Scientist: The starting design is a 68-residue minibinder against the mercuric resistance operon regulatory protein.

The target sequence: MAASAMTISRLAATAGVHVETVRYYQRRGLLSEPERPMGSVRRYGPDDVGRLQFIRRAQAMGFSLDEIVGLLEVRGQRACEETRQLTERKLAEVRRRLGELRQLEADLEHLVDECRHVVTGAPCPTLDLLAQPAEKKKRVSGF

The starting binder: PFSVREQFKGLTREQLMEMYMQLKRDLMAAMRRRRRRGGSRRDDEELEYYLDRLENFGADLAEYFASQ

This is the structural model for those sequences.
């Protein structure tokens, strides 16, 4: 049907990206560039829409464009395995950073409470905690 | 209509500048072809095409960076 053929501007609008972003994806090999009909403009269809939306969703999940190129080059069961591996690595990285931030949050909350009651001239618990290795202080927040 | 902030979401500053620099290279190539071929109407239309793309993208990019 003619409704499935659209210009590059219409294609870009379907995913909320700039037209030059679509051209950039084409240059990077993430999206095909169809032949231009004589006396007309390049036409795009549902497969192009689906691929563009896939690229957008993958970027939103934190995949780099190079990683997305890799995902698009692999199909079927192998594509699922490589996607799983990449996603597992990203998840592990995110979990590690979250754990570090949670520990920092807990330590800071504890130190704020301790320093709130320190009088002038008394030892500062904050300095004691900061002077010791983190693994020795894993119970500071009651974590 | 999507704002430029939404349209460029997920792209780094380096990637956006790469896109801009490629347009500049495409324009310069079109200028060289036009000089080589004597400046036909088709060559003039090609040059205007790349000029328009560079000006429009440049304006959108400037708006985006101003909003950061």
């Amino acid at each position: 049907m003619a409704a499935s053929a659209m210009t590059i501007s219409r294609l870009a609008a379907t995913a909320g990206v700039h037209v030059e972003t679509v051209r950039y994806y084409q240059r990077r090999g993430l999206l095909s560039e169809p032949e231009r009909p004589m006396g007309s403009v390049r036409r795009y269809g549902p497969d192009d829409v689906g691929r563009l939306q896939f690229i957008r969703r993958a970027q939103a999940m934190g995949f780099s464009l190079d990683e997305i190129v890799g995902l698009l080059e692999v199909r079927g069961q192998r594509a699922c395995e490589e996607t799983r591996q990449l996603t597992e690595r990203k998840l592990a990285e995110v979990r590690r950073r979250l754990g570090e931030l949670r520990q920092l949050e807990a330590d800071l909350e504890h130190l704020v409470d301790e320093c709130r009651h320190v009088v002038t001239g008394a030892p500062c618990p904050t300095l004691d905690l900061l002077a010791q290795p983190a693994e020795k202080k894993k119970r500071v927040s009651g974590f | 209509p999507f704002s430029v902030r939404e349209q460029f979401k997920g792209l780094t500053r380096e990637q956006l500048m790469e896109m801009y620099m490629q347009l500049k290279r495409d324009l310069m190539a079109a200028m060289r072809r036009r000089r080589r071929r004597g400046g036909s109407r088709r060559d003039d239309e090609e040059l205007e095409y790349y000029l328009d793309r560079l000006e429009n993208f440049g304006a959108d990019l400037a708006e985006y960076f101003a909003s950061q």

How does it sit?

Colleague: Every structure and outcome here is a computed prediction, with no experiment behind it. Binder Q7, F8, F57 and D60 gather around target H18, and binder R53 forms a salt bridge with target E20. Binder L11, Q15, E18 and M19 lie against target Y24, while the backbone of binder K9 and G10 hydrogen-bonds to target R56 and Q59.

Scientist: What happens with Q7N and Y49F together?

Colleague: Binder Q7 rests on target V17 and H18, and binder Y49 grazes target R23. The variant is a poorer predicted binder and has no reliable pose. One change shortens an amide side chain and the other removes a hydroxyl, but their effects can't be separated.

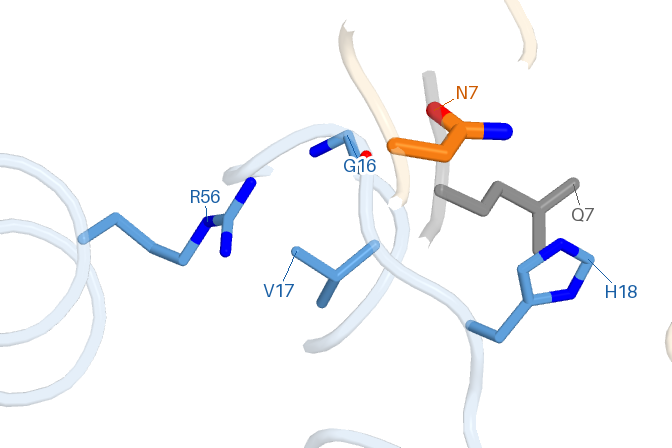
Q7N near target G16, V17, H18 and R56, with the old side chain gray, the new one orange and target residues blue. Dashes in these pictures mark polar contacts in a single prediction; the description keeps to bonds found in a majority of the models.

Scientist: And F57T, in the third helix?

Colleague: Binder F57 lies against target H18 and E20. The change is predicted to impair binding severely, and the binder can't be placed with confidence. Small, branched threonine probably fails to cover the surface that the aromatic ring does.

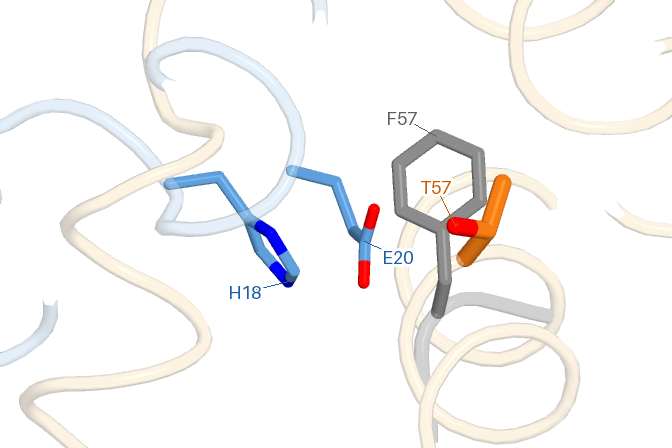
F57T laid onto the earlier design's pose, beside target H18 and E20.

Scientist: What about M19D, in the second helix?

Colleague: Binder M19 contacts target E20, T21 and Y24. This variant is far inferior by the score, with no dependable pose. Aspartate likely forfeits methionine's long nonpolar reach, and it would bring a negative charge near target E20.

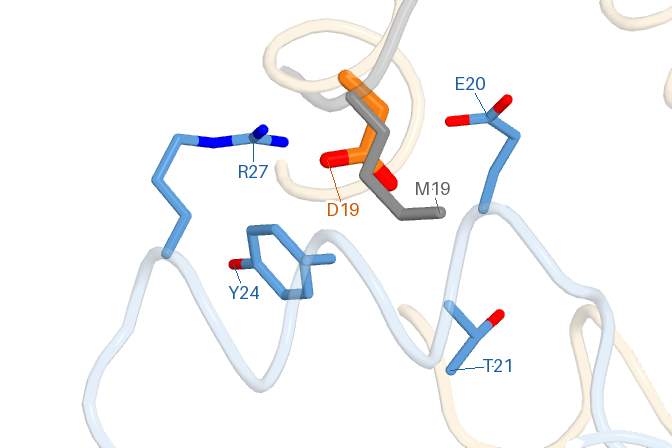
M19D laid onto the earlier design's pose, with target E20, T21, Y24 and R27.

Scientist: How does Q7T fare with Q15S?

Colleague: Binder Q7 meets target V17 and H18, and binder Q15 leans on target Y24. Together the changes are predicted to impair binding, and the pose becomes uncertain. Shorter side chains may lose contact, though either change could be responsible.

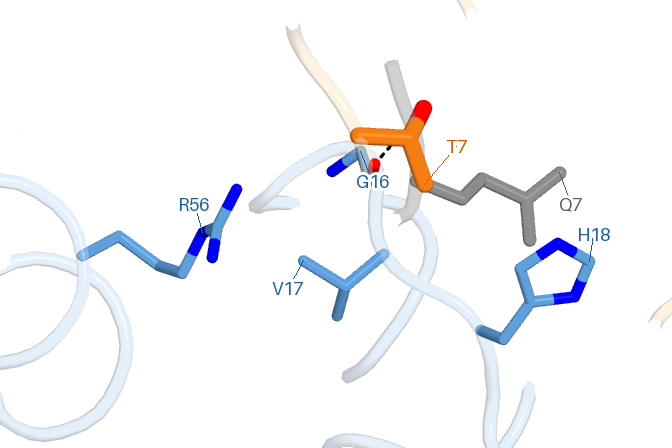
Q7T with target G16, V17, H18 and R56.

Scientist: Suppose L23I accompanies F57T.

Colleague: Binder L23 touches target E20, which binder F57 also contacts along with H18. The result is a much poorer predicted binder that lacks a trustworthy pose. F57T alone does comparable damage, so we learn only that isoleucine doesn't rescue it.

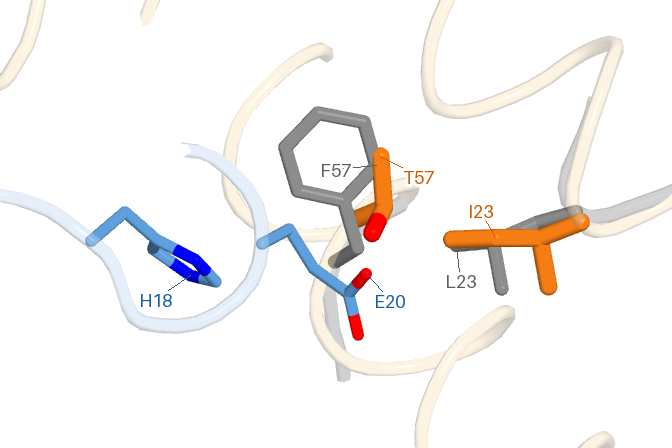
F57T and L23I laid onto the earlier design's pose, near target H18 and E20.

Scientist: What does M19N do?

Colleague: It replaces the methionine lying across target E20, T21 and Y24, and is predicted to impair binding sharply. Again no clear pose emerges. Asparagine is neutral, so charge alone is unlikely to explain the aspartate result. Both probably suffer from being short and polar.

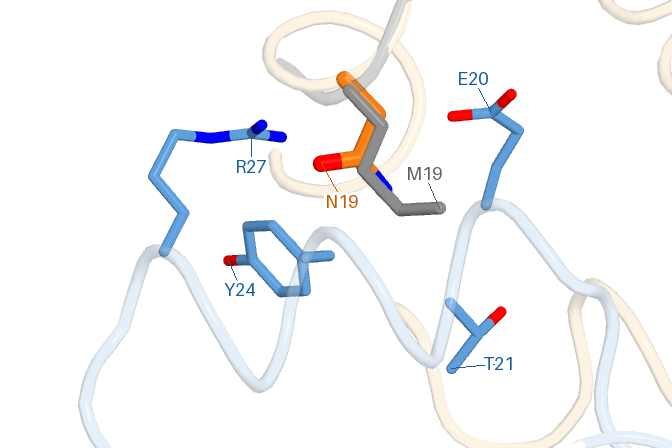
M19N laid onto the earlier design's pose, with target E20, T21, Y24 and R27.

Scientist: And E6T with Q15A?

Colleague: Binder E6 only brushes target G16 and R56, while binder Q15 rests on target Y24. The pair is inferior by the score, its placement uncertain. Both variants that shorten Q15 lose ground, hinting that its reach matters, but each carries a second change.

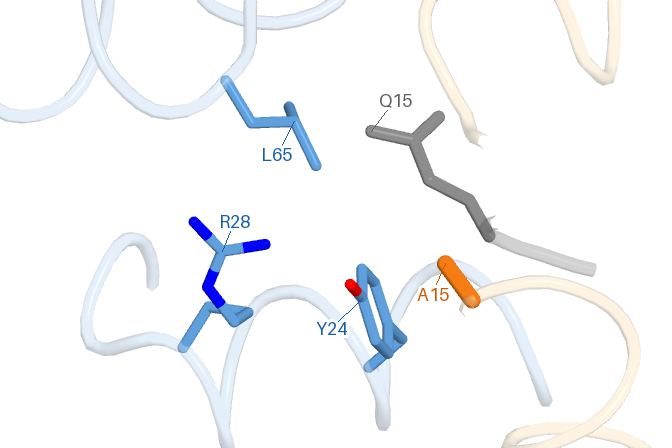
Q15A with target Y24, R28 and L65.

Scientist: What comes of M28A?

Colleague: Binder M28, in the second helix, has no lasting contact with the target. The variant is a better predicted binder and becomes the incumbent. The alanine makes no steady contact either, so the interface doesn't explain the gain. An effect on the binder's own fold is possible, since alanine suits helices.

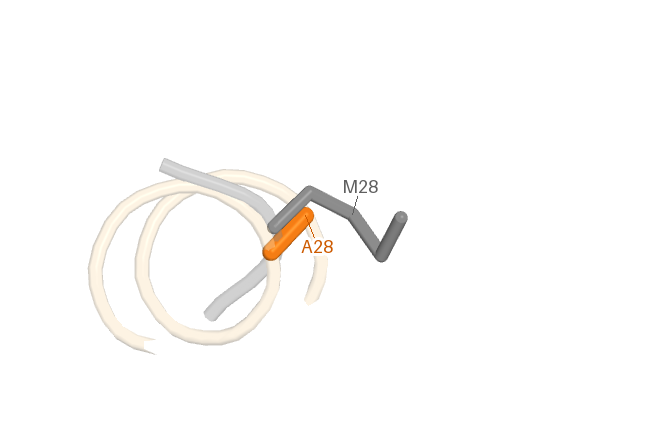
M28A, with no target residue near enough to be drawn.

Scientist: On that background, what about K9F with N56E?

Colleague: In the incumbent, binder K9 sits in a loop and skims target R56, and binder N56 has no steady partner. These changes are predicted to improve binding, and both carry forward. Binder F9 now packs against target A60, binder E56 still has no steady contact, and binder R53 no longer crowds the like-charged target R23. A nonpolar ring plausibly suits a spot beside alanine and arginine better than a positive lysine, but neither change is tested alone.

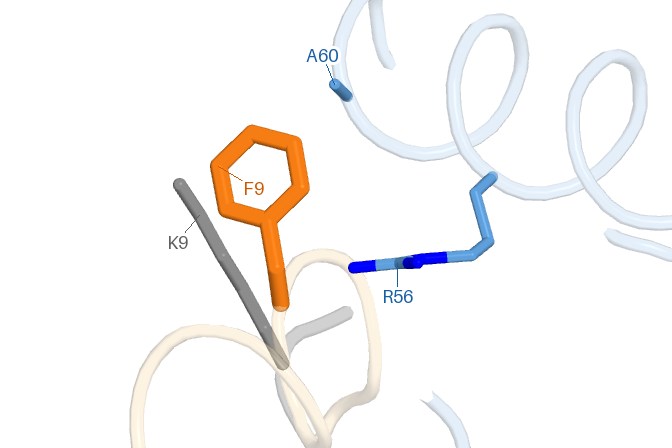
K9F beside target R56 and A60.

Scientist: How about Q7S alone?

Colleague: Binder Q7 lies on target V17 and H18. Predicted binding is essentially unchanged, so the incumbent stays. Serine only grazes target G16, V17, H18 and R56. Glutamine's packing seems dispensable here, which cautions against blaming position 7 for the earlier paired losses.

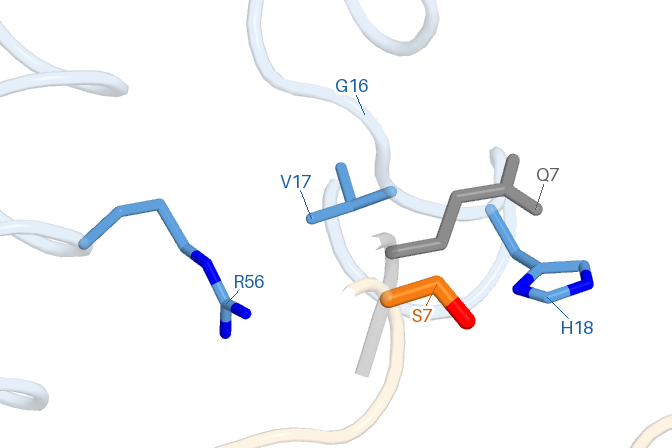
Q7S with target G16, V17, H18 and R56.

Scientist: What happens with L11F, in the loop?

Colleague: Binder L11 now makes only glancing contact with target T21, Y25 and Q59. The variant is superior by the score and takes over as incumbent. Binder F11 packs against target T21, Y24, Y25 and L65. Elsewhere, binder F2 gains contact with target A15, and binder F9 with target R56. The larger ring probably fills a mostly aromatic and nonpolar recess that leucine leaves partly empty.

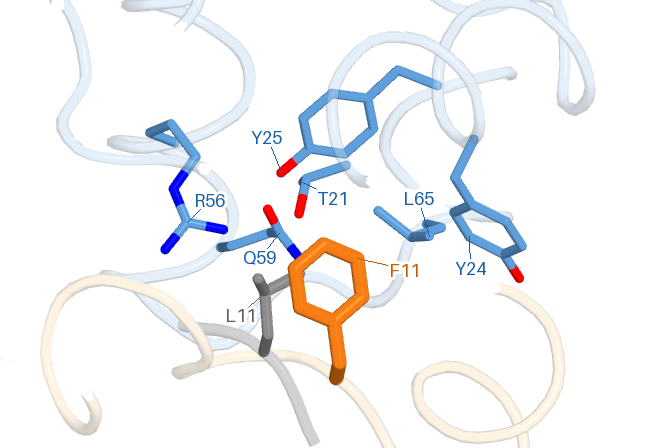
L11F among target T21, Y24, Y25, R56, Q59 and L65.

Scientist: And E18M?

Colleague: Binder E18 lies against target Y24. The score hardly moves, and glutamate stays. Methionine packs on the same tyrosine, suggesting that a long side chain serves here with or without a charge.

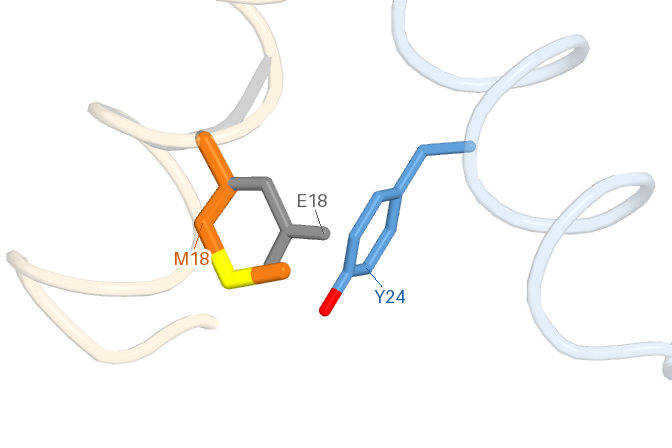
E18M beside target Y24.

Scientist: What does Q7R do?

Colleague: In the incumbent, binder Q7 hydrogen-bonds to target H18 and has a backbone hydrogen bond with target R56. The variant is about as good a predicted binder, and isn't adopted. Arginine keeps the backbone bond and packs on target G16 and H18, while the hydrogen bonds from binder positions 7 and 53 to H18 disappear. New packing may offset them, or they may matter little.

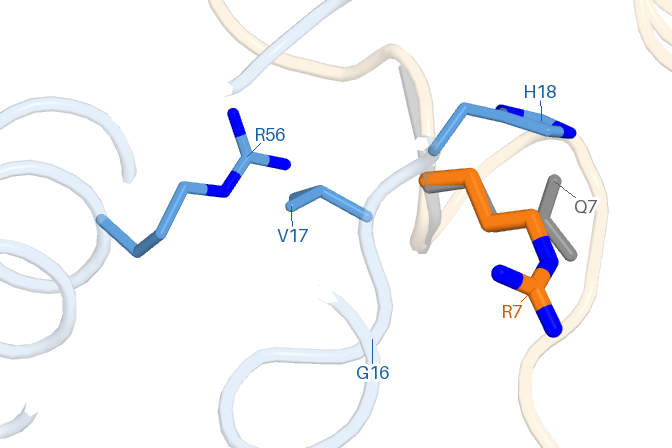
Q7R with target G16, V17, H18 and R56.

Scientist: Take F2Y and F9L together.

Colleague: Binder F2 rests on target A15 and G16. Binder F9 covers target R56, Q59 and A60, with a backbone bond to R56. The pair comes out level by the score, so both phenylalanines remain. Tyrosine keeps the same contacts. Leucine retains the backbone bond and the packing on A60, and binder F11 picks up target Q59. Position 9 may need nonpolar bulk more than a ring.

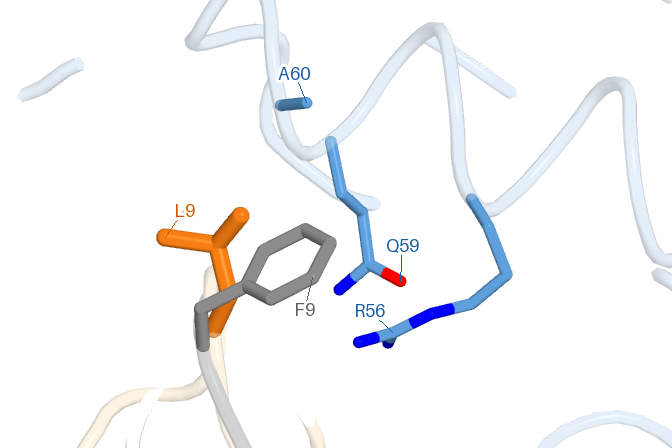
F9L beside target R56, Q59 and A60.

Scientist: What about M19N now, paired with Y50Q?

Colleague: Binder M19 packs on target T21 and Y24, and binder Y50 just reaches target R23. This is predicted to impair binding, so the incumbent stands. Binder N19 touches target Y24 and hydrogen-bonds to target R27 and the E20 backbone, while binder Q50 has no steady contact. Binder E18 gains a hydrogen bond to Y24, but binder Q7 and R53 lose theirs to target H18, and R53 presses against the positive target R23. As with the earlier changes at 19, polar groups seem a poor substitute for methionine's packing, though Y50Q may contribute.

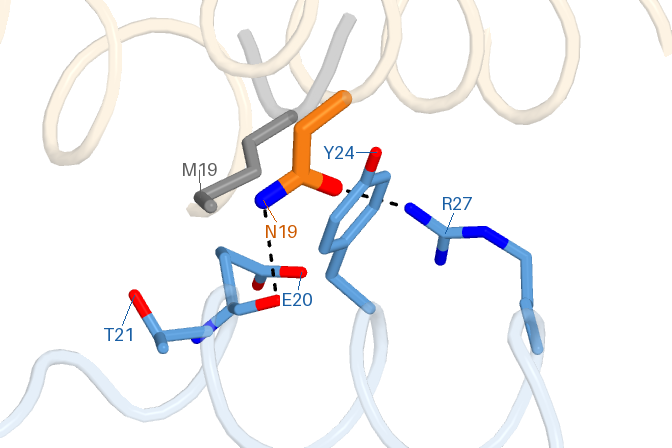
M19N with target E20, T21, Y24 and R27.

Scientist: And Y49E?

Colleague: Binder Y49 hydrogen-bonds to target R23 in the incumbent. Predicted binding stays about the same, and tyrosine is kept. Glutamate forms no lasting contact, despite being opposite in charge to that arginine. Binder M19 gains contact with target E20, and binder R53 loses its bond to target H18. The tyrosine's hydrogen bond appears to be optional.

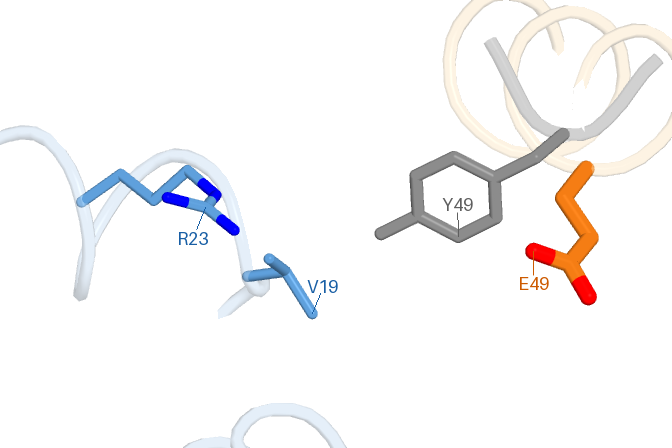
Y49E near target V19 and R23.

Scientist: Which design is best overall?

Colleague: The one carrying L11F along with M28A, K9F and N56E. It is a far better predicted binder than the start, and its interface is modelled with confidence.

Its sequence: PFSVREQFFGFTREQLMEMYMQLKRDLAAAMRRRRRRGGSRRDDEELEYYLDRLEEFGADLAEYFASQ

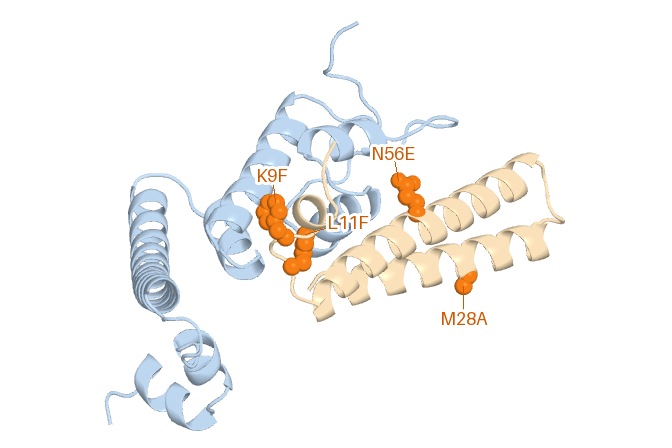
The final complex, with the target pale blue, the binder pale orange and side chains that differ from the start as orange spheres.

Scientist: So what does this target want from a binder?

Colleague: The predictions favor large nonpolar side chains at a few binder positions: phenylalanine at 11 against target T21, Y24, Y25 and L65, methionine at 19 on target T21 and Y24, and phenylalanine at 57 over target H18 and E20. Position 9, by target A60, seems to suit phenylalanine or leucine, though that evidence comes from paired changes. Alanine at 28 is favored for reasons the contacts don't reveal.

Around these, the best design keeps binder R53's salt bridge to target E20, binder F8 and D60 against target H18, and backbone bonds to target R56 and Q59, none probed directly. Binder positions 7, 18 and 49 tolerate some variety. The predictions argue against short polar residues at 19 and threonine at 57, and more tentatively against shortening binder Q15. Extra hydrogen bonds shouldn't be counted on to replace lost packing.